# Mutations in a minibinder against orotate phosphoribosyltransferase

The target was orotate phosphoribosyltransferase from unclassified Bacteroidota.

Target sequence: MKIIKSNKQTICTPNNVIFNFLNDFNNFKLLLPDKVINWNCSTNNCSFKIQGLADIALSIDENIEYENITYKSEKPSPFAFKLKTNIVQIDINNSEVQIVIEADLNIMMEAIITTPLTNFVNILVDKLKNYSENNLNT

Starting binder: GYTIEIEKYKNDDGTVTIEIEVYNENGKELLKLKAVFPEGEEIEYDDVLMQLGPKANDEEVAKEVDPEDVKKAIKEFLEENQ

This is the structural model for those sequences.
Amino acid sequence: MKIIKSNKQTICTPNNVIFNFLNDFNNFKLLLPDKVINWNCSTNNCSFKIQGLADIALSIDENIEYENITYKSEKPSPFAFKLKTNIVQIDINNSEVQIVIEADLNIMMEAIITTPLTNFVNILVDKLKNYSENNLNT
Amino acid sequence: GYTIEIEKYKNDDGTVTIEIEVYNENGKELLKLKAVFPEGEEIEYDDVLMQLGPKANDEEVAKEVDPEDVKKAIKEFLEENQ
């Protein structure tokens, strides 16, 4: 099991607001790159294609209210992974957030994709910060 | 060692393939991987790696081929051909 962590970001948004935003896959789409097509989602499940890359399916795996949301990969995703968002309250208006991928990778796959996955989670946490601060009212 | 060959070609359906082949000193093929992309788009290094990683699911190849050499070759290829 490989664990890949984003930088920690301070987001000027309350933890409950960030959690409620991420707890609905209709909102998760807003954080994804523009190459996403064939979106089909509900509150707890989504599927989409990243054009030129992969078909992805995710479901809500588990959460801890206001503290953590975990998405898990479903077939036909290219490998088994969990995408975790950890939220820590700093104060009433500010949260610290880190996005983590837990992936089941063999040695060769790990060596090839660790860097692009690390780049991806850093982009994702930055987009979450920017979106939250500009649109979720802090 | 080994030899890493990379080529880029257009498929009949208009998509573009980046193909990586690795051969040992005896000419035995150790690894053959393909990544496929839409025509007309600049191909990003990270996107190539994300397609190839799941296809390189062979731990025995890692004993003979350094994945860092493969990644470097891909990066240099994209810089020279885009």

All structures were computed models, and the binding outcomes drawn from them were predictions, not measurements.

## M50F and P54R

In the binder's first helix, M50 touched target F79, I113, P116 and L117, while P54 touched target P78, F79 and M109. With M50F and P54R included, the binder was predicted to fall far behind the starting design, the first incumbent. No reliable pose emerged, perhaps because this nonpolar surface could not accommodate a rigid ring, a charge, or both.

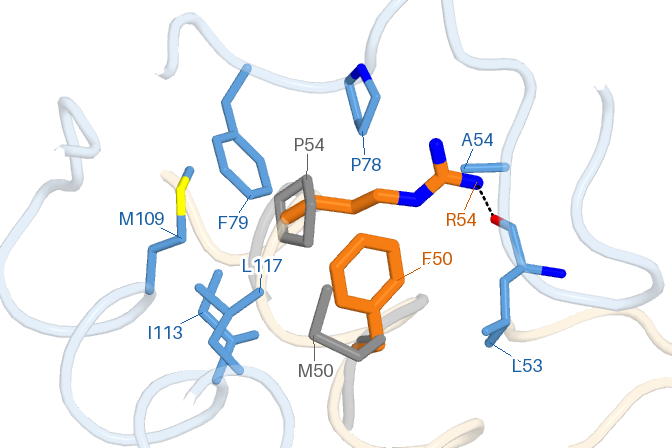
M50F and P54R near target F79, I113 and L117, with old side chains gray, new ones orange and target residues blue. In every panel, a dashed line is a polar contact in that particular model; the text goes by what most predictions agree on, which may be fewer bonds.

## L49F and E59R

Binder L49, in the first helix, lay against target I112 and P116; loop residue E59 grazed target N106. L49F and E59R pushed predicted binding sharply downward. Both replacements kept those partners, but binder F37, P38 and K71 lost contacts, suggesting that added bulk had shifted the binder.

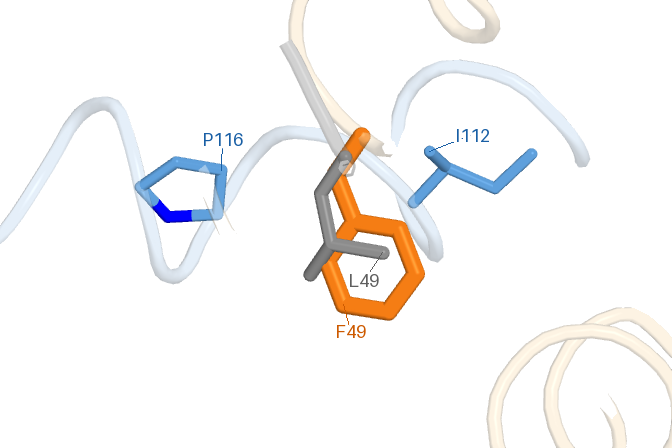
L49F beside target I112 and P116.

## G53D and A56Y

In the first helix, binder G53 and A56 skimmed target M109 and I112, among others. Predicted engagement by the G53D/A56Y variant waned severely. The complex could not be modelled confidently; aspartate may have been crowded against nonpolar residues where glycine had needed no room.

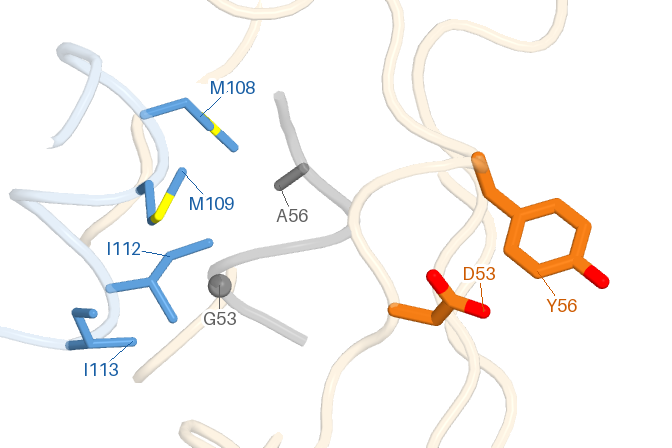
A56Y and G53D, overlaid on the incumbent's pose, near target M108, M109, I112 and I113.

## L31N and F37H

On the binder's third strand, L31 brushed target M108 and F37 rested on target G52. Carrying L31N and F37H, the binder was expected to underperform the incumbent. N31 made no lasting contact, H37 only grazed G52, and binder K71 lost its packing on target A111 and I112. The polar replacements may have loosened the binder's own fold.

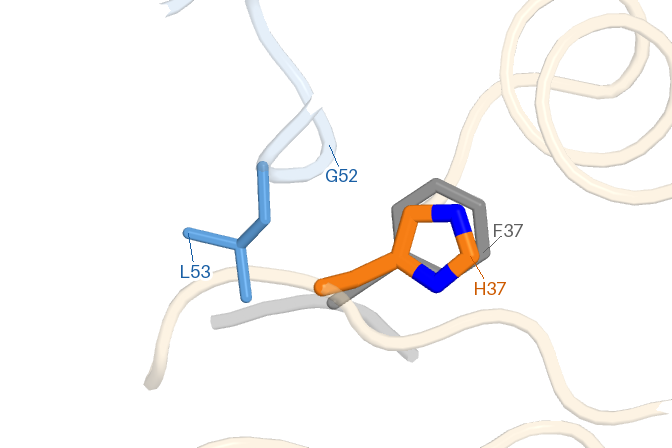
F37H beside target G52 and L53.

## L49I, Q51L and P67E

Besides L49, this trial changed binder Q51, which hydrogen-bonded to the target's G52 backbone, and second-helix P67, which touched target M108 and A111. L49I, Q51L and P67E drove predicted binding far down. No dependable pose remained. Leucine could not supply glutamine's hydrogen bond, one of several possible causes.

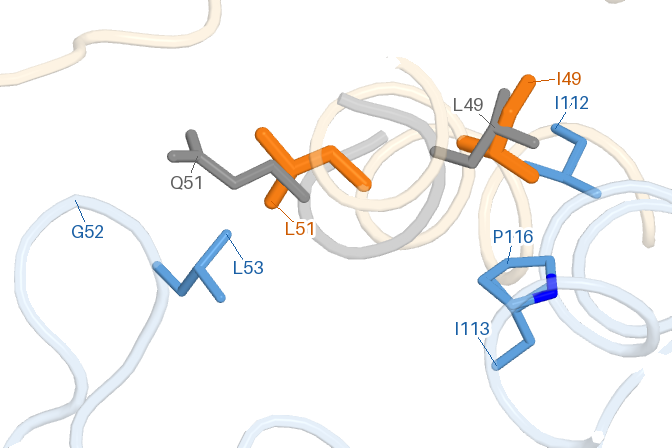
L49I and Q51L, overlaid on the incumbent's pose, near target G52, L53, I112 and P116.

## F37M, E41Y and P54L

Binder F37 covered target G52, loop residue E41 barely reached target K35, and P54 sat by target P78, F79 and M109. Modelled engagement weakened with F37M, E41Y and P54L. L54 exchanged M109 for target L53, Y41 made only glancing contacts, and M37 and binder P38 left the interface. Losses at this edge may have outweighed any gain.

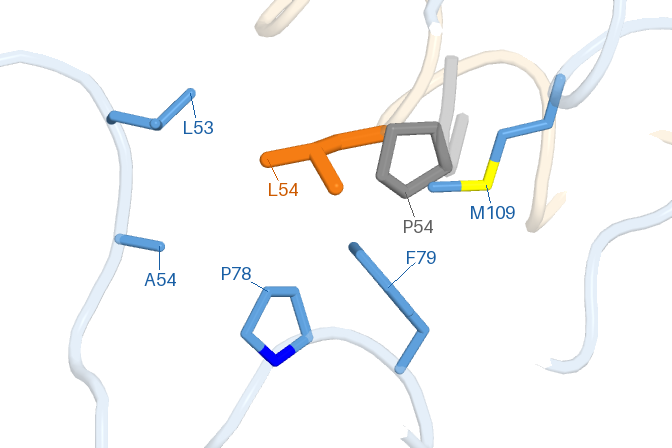
P54L among target L53, P78, F79 and M109.

## L49A, Q51D and P54F

Binder L49 lay on target I112 and P116, Q51 bonded to target G52, and P54 faced target P78 and F79. With L49A, Q51D and P54F, the binder was predicted to trail the incumbent badly. F54 additionally reached target A54 and I113, but A49 scarcely touched the target and D51 lacked the hydrogen bond. Those losses probably dominated.

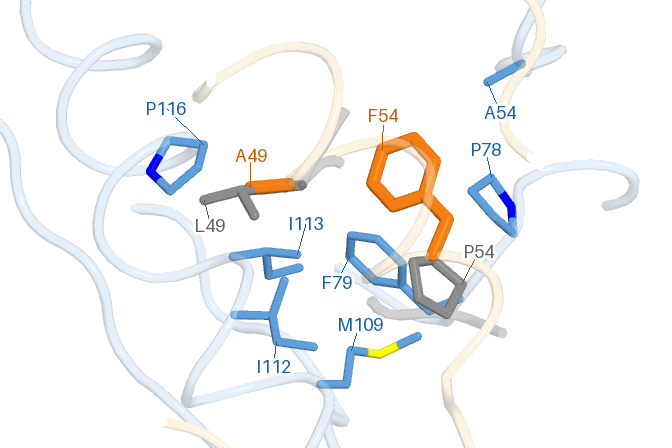
P54F and L49A near target P78, F79, I112 and P116.

## P38Q, L49N and A56E

Binder loop residue P38 touched target Q51, while L49 and A56 both bordered target I112. P38Q, L49N and A56E lowered predicted binding steeply. The variant had no convincing pose, plausibly because polar groups now faced a hydrophobic helix.

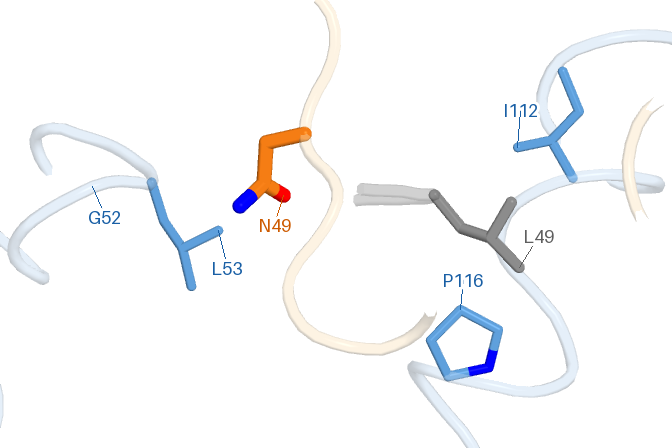
L49N, overlaid on the incumbent's pose, near target L53, I112 and P116.

## M50I and P67W

Binder M50 spanned target F79, I113, P116 and L117, and P67 met target M108 and A111. Predicted engagement by the M50I/P67W variant persisted essentially unchanged, so the incumbent stayed. I50 touched target L53 and P116, and W67 touched M108 and I112. These new nonpolar contacts may have offset those lost.

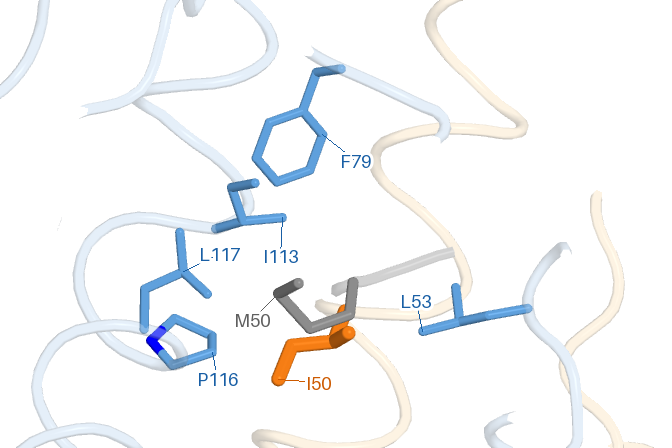
M50I among target L53, F79, I113, P116 and L117.

## G53K, P54E and N57V

Binder G53 and P54 adjoined target M109, while N57, in the same helix, hydrogen-bonded to target N106. With G53K, P54E and N57V, the binder was expected to rank far below the incumbent. Its placement became uncertain, consistent with the cost of burying charges in a nonpolar patch.

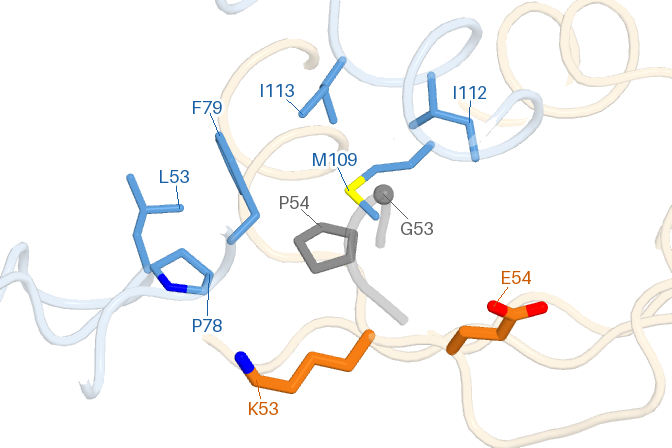
P54E and G53K, overlaid on the incumbent's pose, near target P78, F79, M109 and I113.

## M50K and K71N

Binder M50 occupied the hydrophobic patch around target L117; second-helix K71 hydrogen-bonded to the target's A111 backbone. M50K and K71N sent predicted binding far lower. No trustworthy pose was found. Lysine probably brought charge into the patch, and asparagine may have been too short to reach A111.

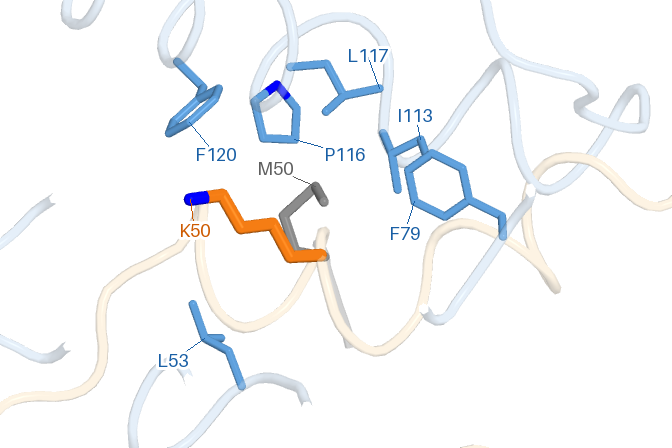
M50K, overlaid on the incumbent's pose, near target F79, I113, L117 and F120.

## F37M, E41Q and A56M

Binder F37 lay on target G52, E41 grazed target K35, and A56 skimmed target M108 and I112. Modelled engagement held about level with F37M, E41Q and A56M, and none was retained. M56 nestled against M108 and I112, possibly compensating for the fading contacts at binder positions 37 and 41.

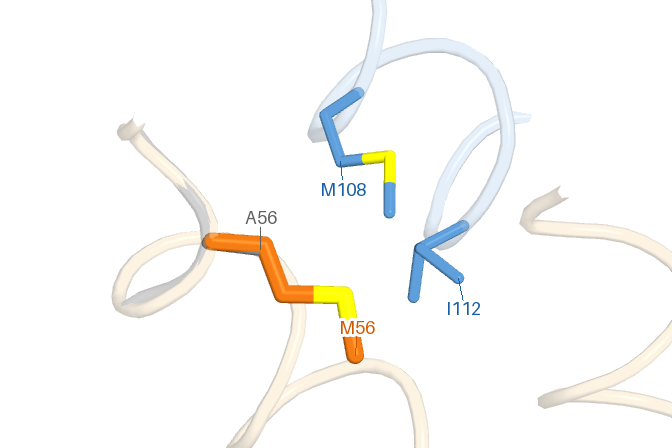
A56M beside target M108 and I112.

## L52M, N57A and E59N

Binder L52, in the first helix, had no steady target partner; N57 bonded to target N106 and E59 brushed it. With L52M, N57A and E59N, the binder was predicted to outbind the incumbent, which it replaced. A57 bonded to N106 through its backbone, N59 grazed N106 and I107, and binder A62 gained target I107. The smaller residue at 57 may have let the helix end settle closer, although no mutation was tested alone.

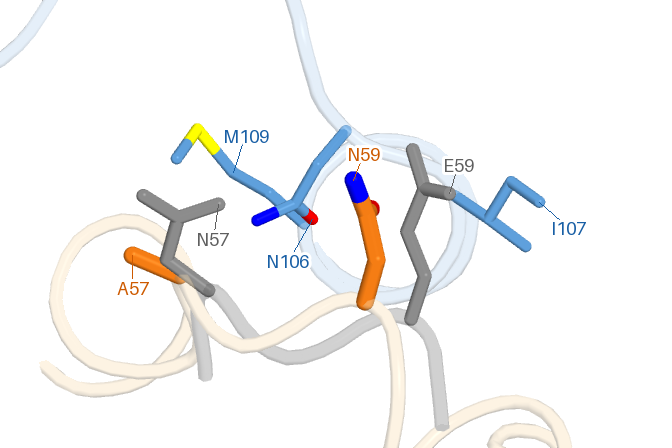
E59N and N57A near target N106, I107 and M109.

## D47E, L49F and A57K

In the new incumbent, D47 formed a salt bridge with target K35, L49 touched target I112 and P116, and A57 bonded to target N106. D47E, L49F and A57K pushed predicted binding far downward. The salt bridge and the packing at 49 survived, but K57 lost the hydrogen bond and binder A62 left target I107. Bulk at 49 or 57 may have disturbed the fit.

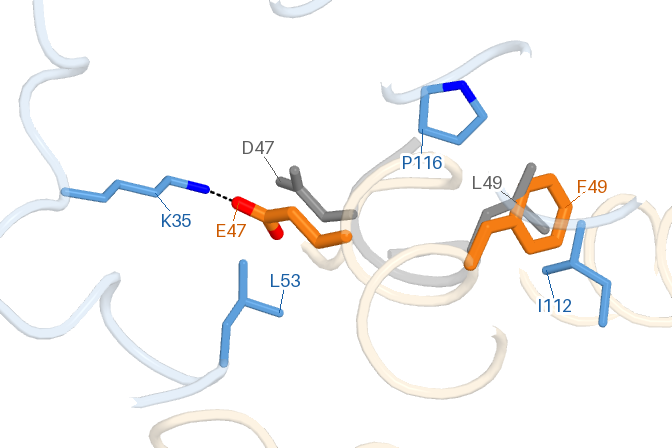
L49F and D47E near target K35, I112 and P116.

## M50L, P54L and V61F

Binder M50 touched target I113, P116 and L117, P54 touched target P78 and F79, and loop residue V61 touched target M108. Predicted engagement by the M50L/P54L/V61F variant declined. Both leucines added target L53 and F61 added target N106, while binder A62 lost target I107. The contacts did not readily explain the decline.

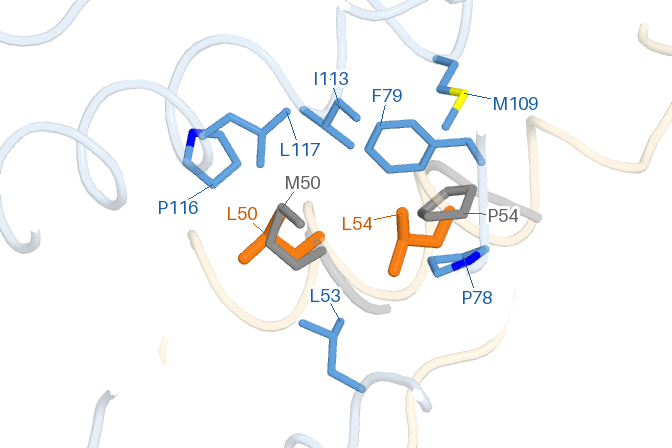
M50L and P54L near target L53, P78, F79 and L117.

## A56L and V61D

Binder A56 and V61 both rested on target M108, with the A56 backbone also bonding to target N106. Given A56L and V61D, the binder was expected to fall short of the incumbent. L56 touched M108 and I112 but lacked that bond, and D61 disengaged. The lost contacts may jointly have outweighed leucine's packing.

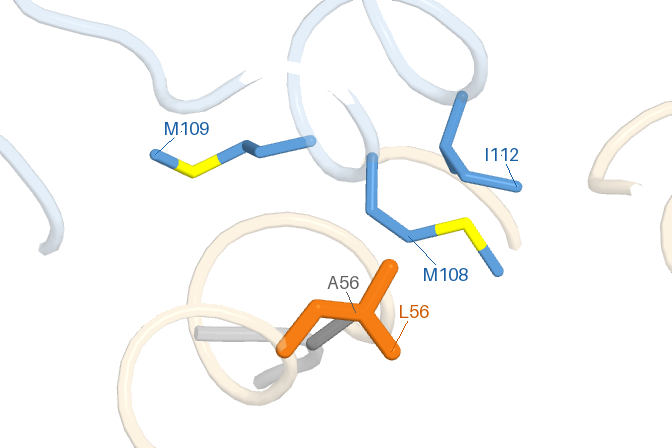
A56L near target M108, M109 and I112.

## P54F and A56L

Binder P54 met target P78 and F79, while A56 met target N106 and M108. P54F and A56L pushed predicted binding upward, and this variant became the incumbent. F54 spread across target L53, A54, P78, F79 and I113; L56 touched M108 and M109 and kept the N106 bond. Each mutation had appeared in a poorer variant, so their fuller hydrophobic packing apparently paid off only in suitable company.

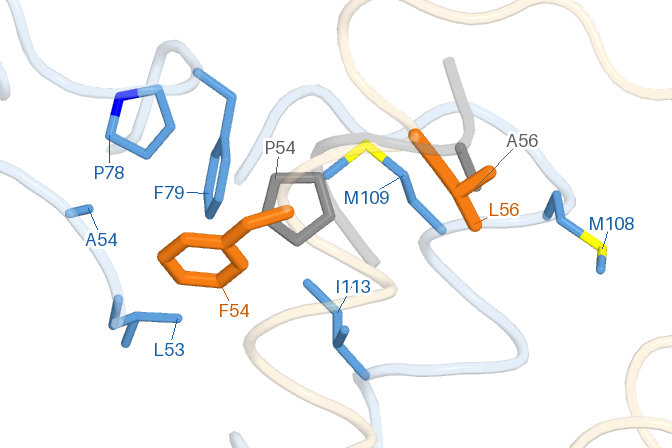
P54F and A56L among target L53, P78, F79, M108, M109 and I113.

## I20L and V61D

Binder I20, on the second strand, had no steady target contact, and V61 touched target M108. Modelled engagement stayed much the same with I20L and V61D, and neither was kept. L20 remained uninvolved and D61 lost M108, suggesting that this loop contact was dispensable here.

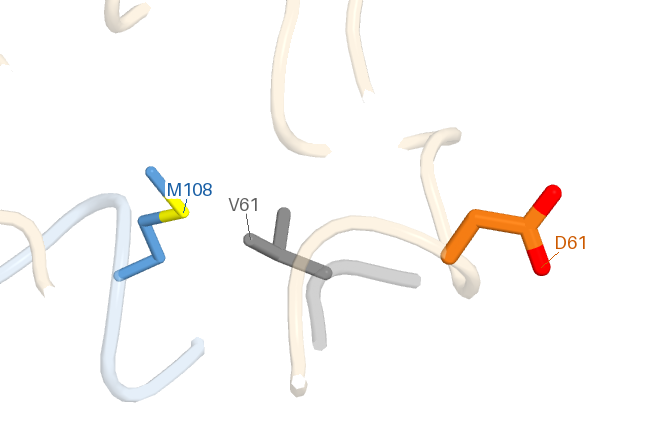
V61D beside target M108.

## V36T and E42I

Neither binder V36, on the third strand, nor loop residue E42 touched the target consistently. With V36T and E42I, the binder was predicted to track the incumbent closely, and the incumbent stood. The replacements also made no steady contact, which probably explained the indifference.

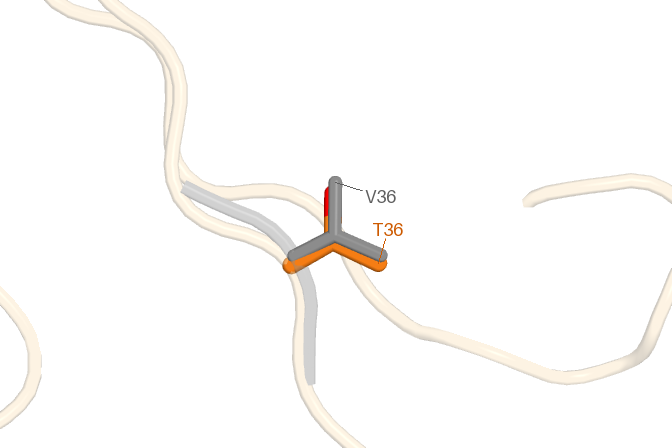
V36T, with no target residue close enough to be drawn.

## L52M, P54F, A56L, N57A and E59N together

The best design carried these five mutations and was predicted to bind better than the start, with a confidently modelled interface.

Final binder: GYTIEIEKYKNDDGTVTIEIEVYNENGKELLKLKAVFPEGEEIEYDDVLMQMGFKLADNEVAKEVDPEDVKKAIKEFLEENQ

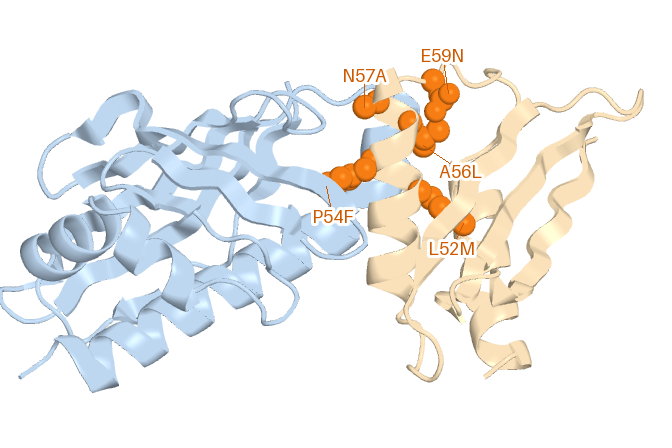
The final complex, with the target pale blue, the binder pale orange and the changed side chains as orange spheres.

The predictions favored a binder whose first helix laid hydrophobic side chains on the target: leucine at 49 against I112 and P116, methionine at 50 against L53, I113, P116 and L117, phenylalanine at 54 around P78 and F79, and leucine at 56 against M108 and M109. They also favored small residues at binder positions 53 and 57.

Polar contacts framed this core: binder D46 with target N119, D47 with target K35, Q51 with the target's G52 backbone, and the L56 backbone with target N106. From the binder's second helix, P67 covered target M108, A111 and I112, and K71 bonded to the A111 backbone.

The predictions disfavored charge at binder positions 50, 53, 54 and 56, and every variant replacing L49 or Q51 fared far worse. Because mutations always came in groups, these preferences remained inferences about individual positions.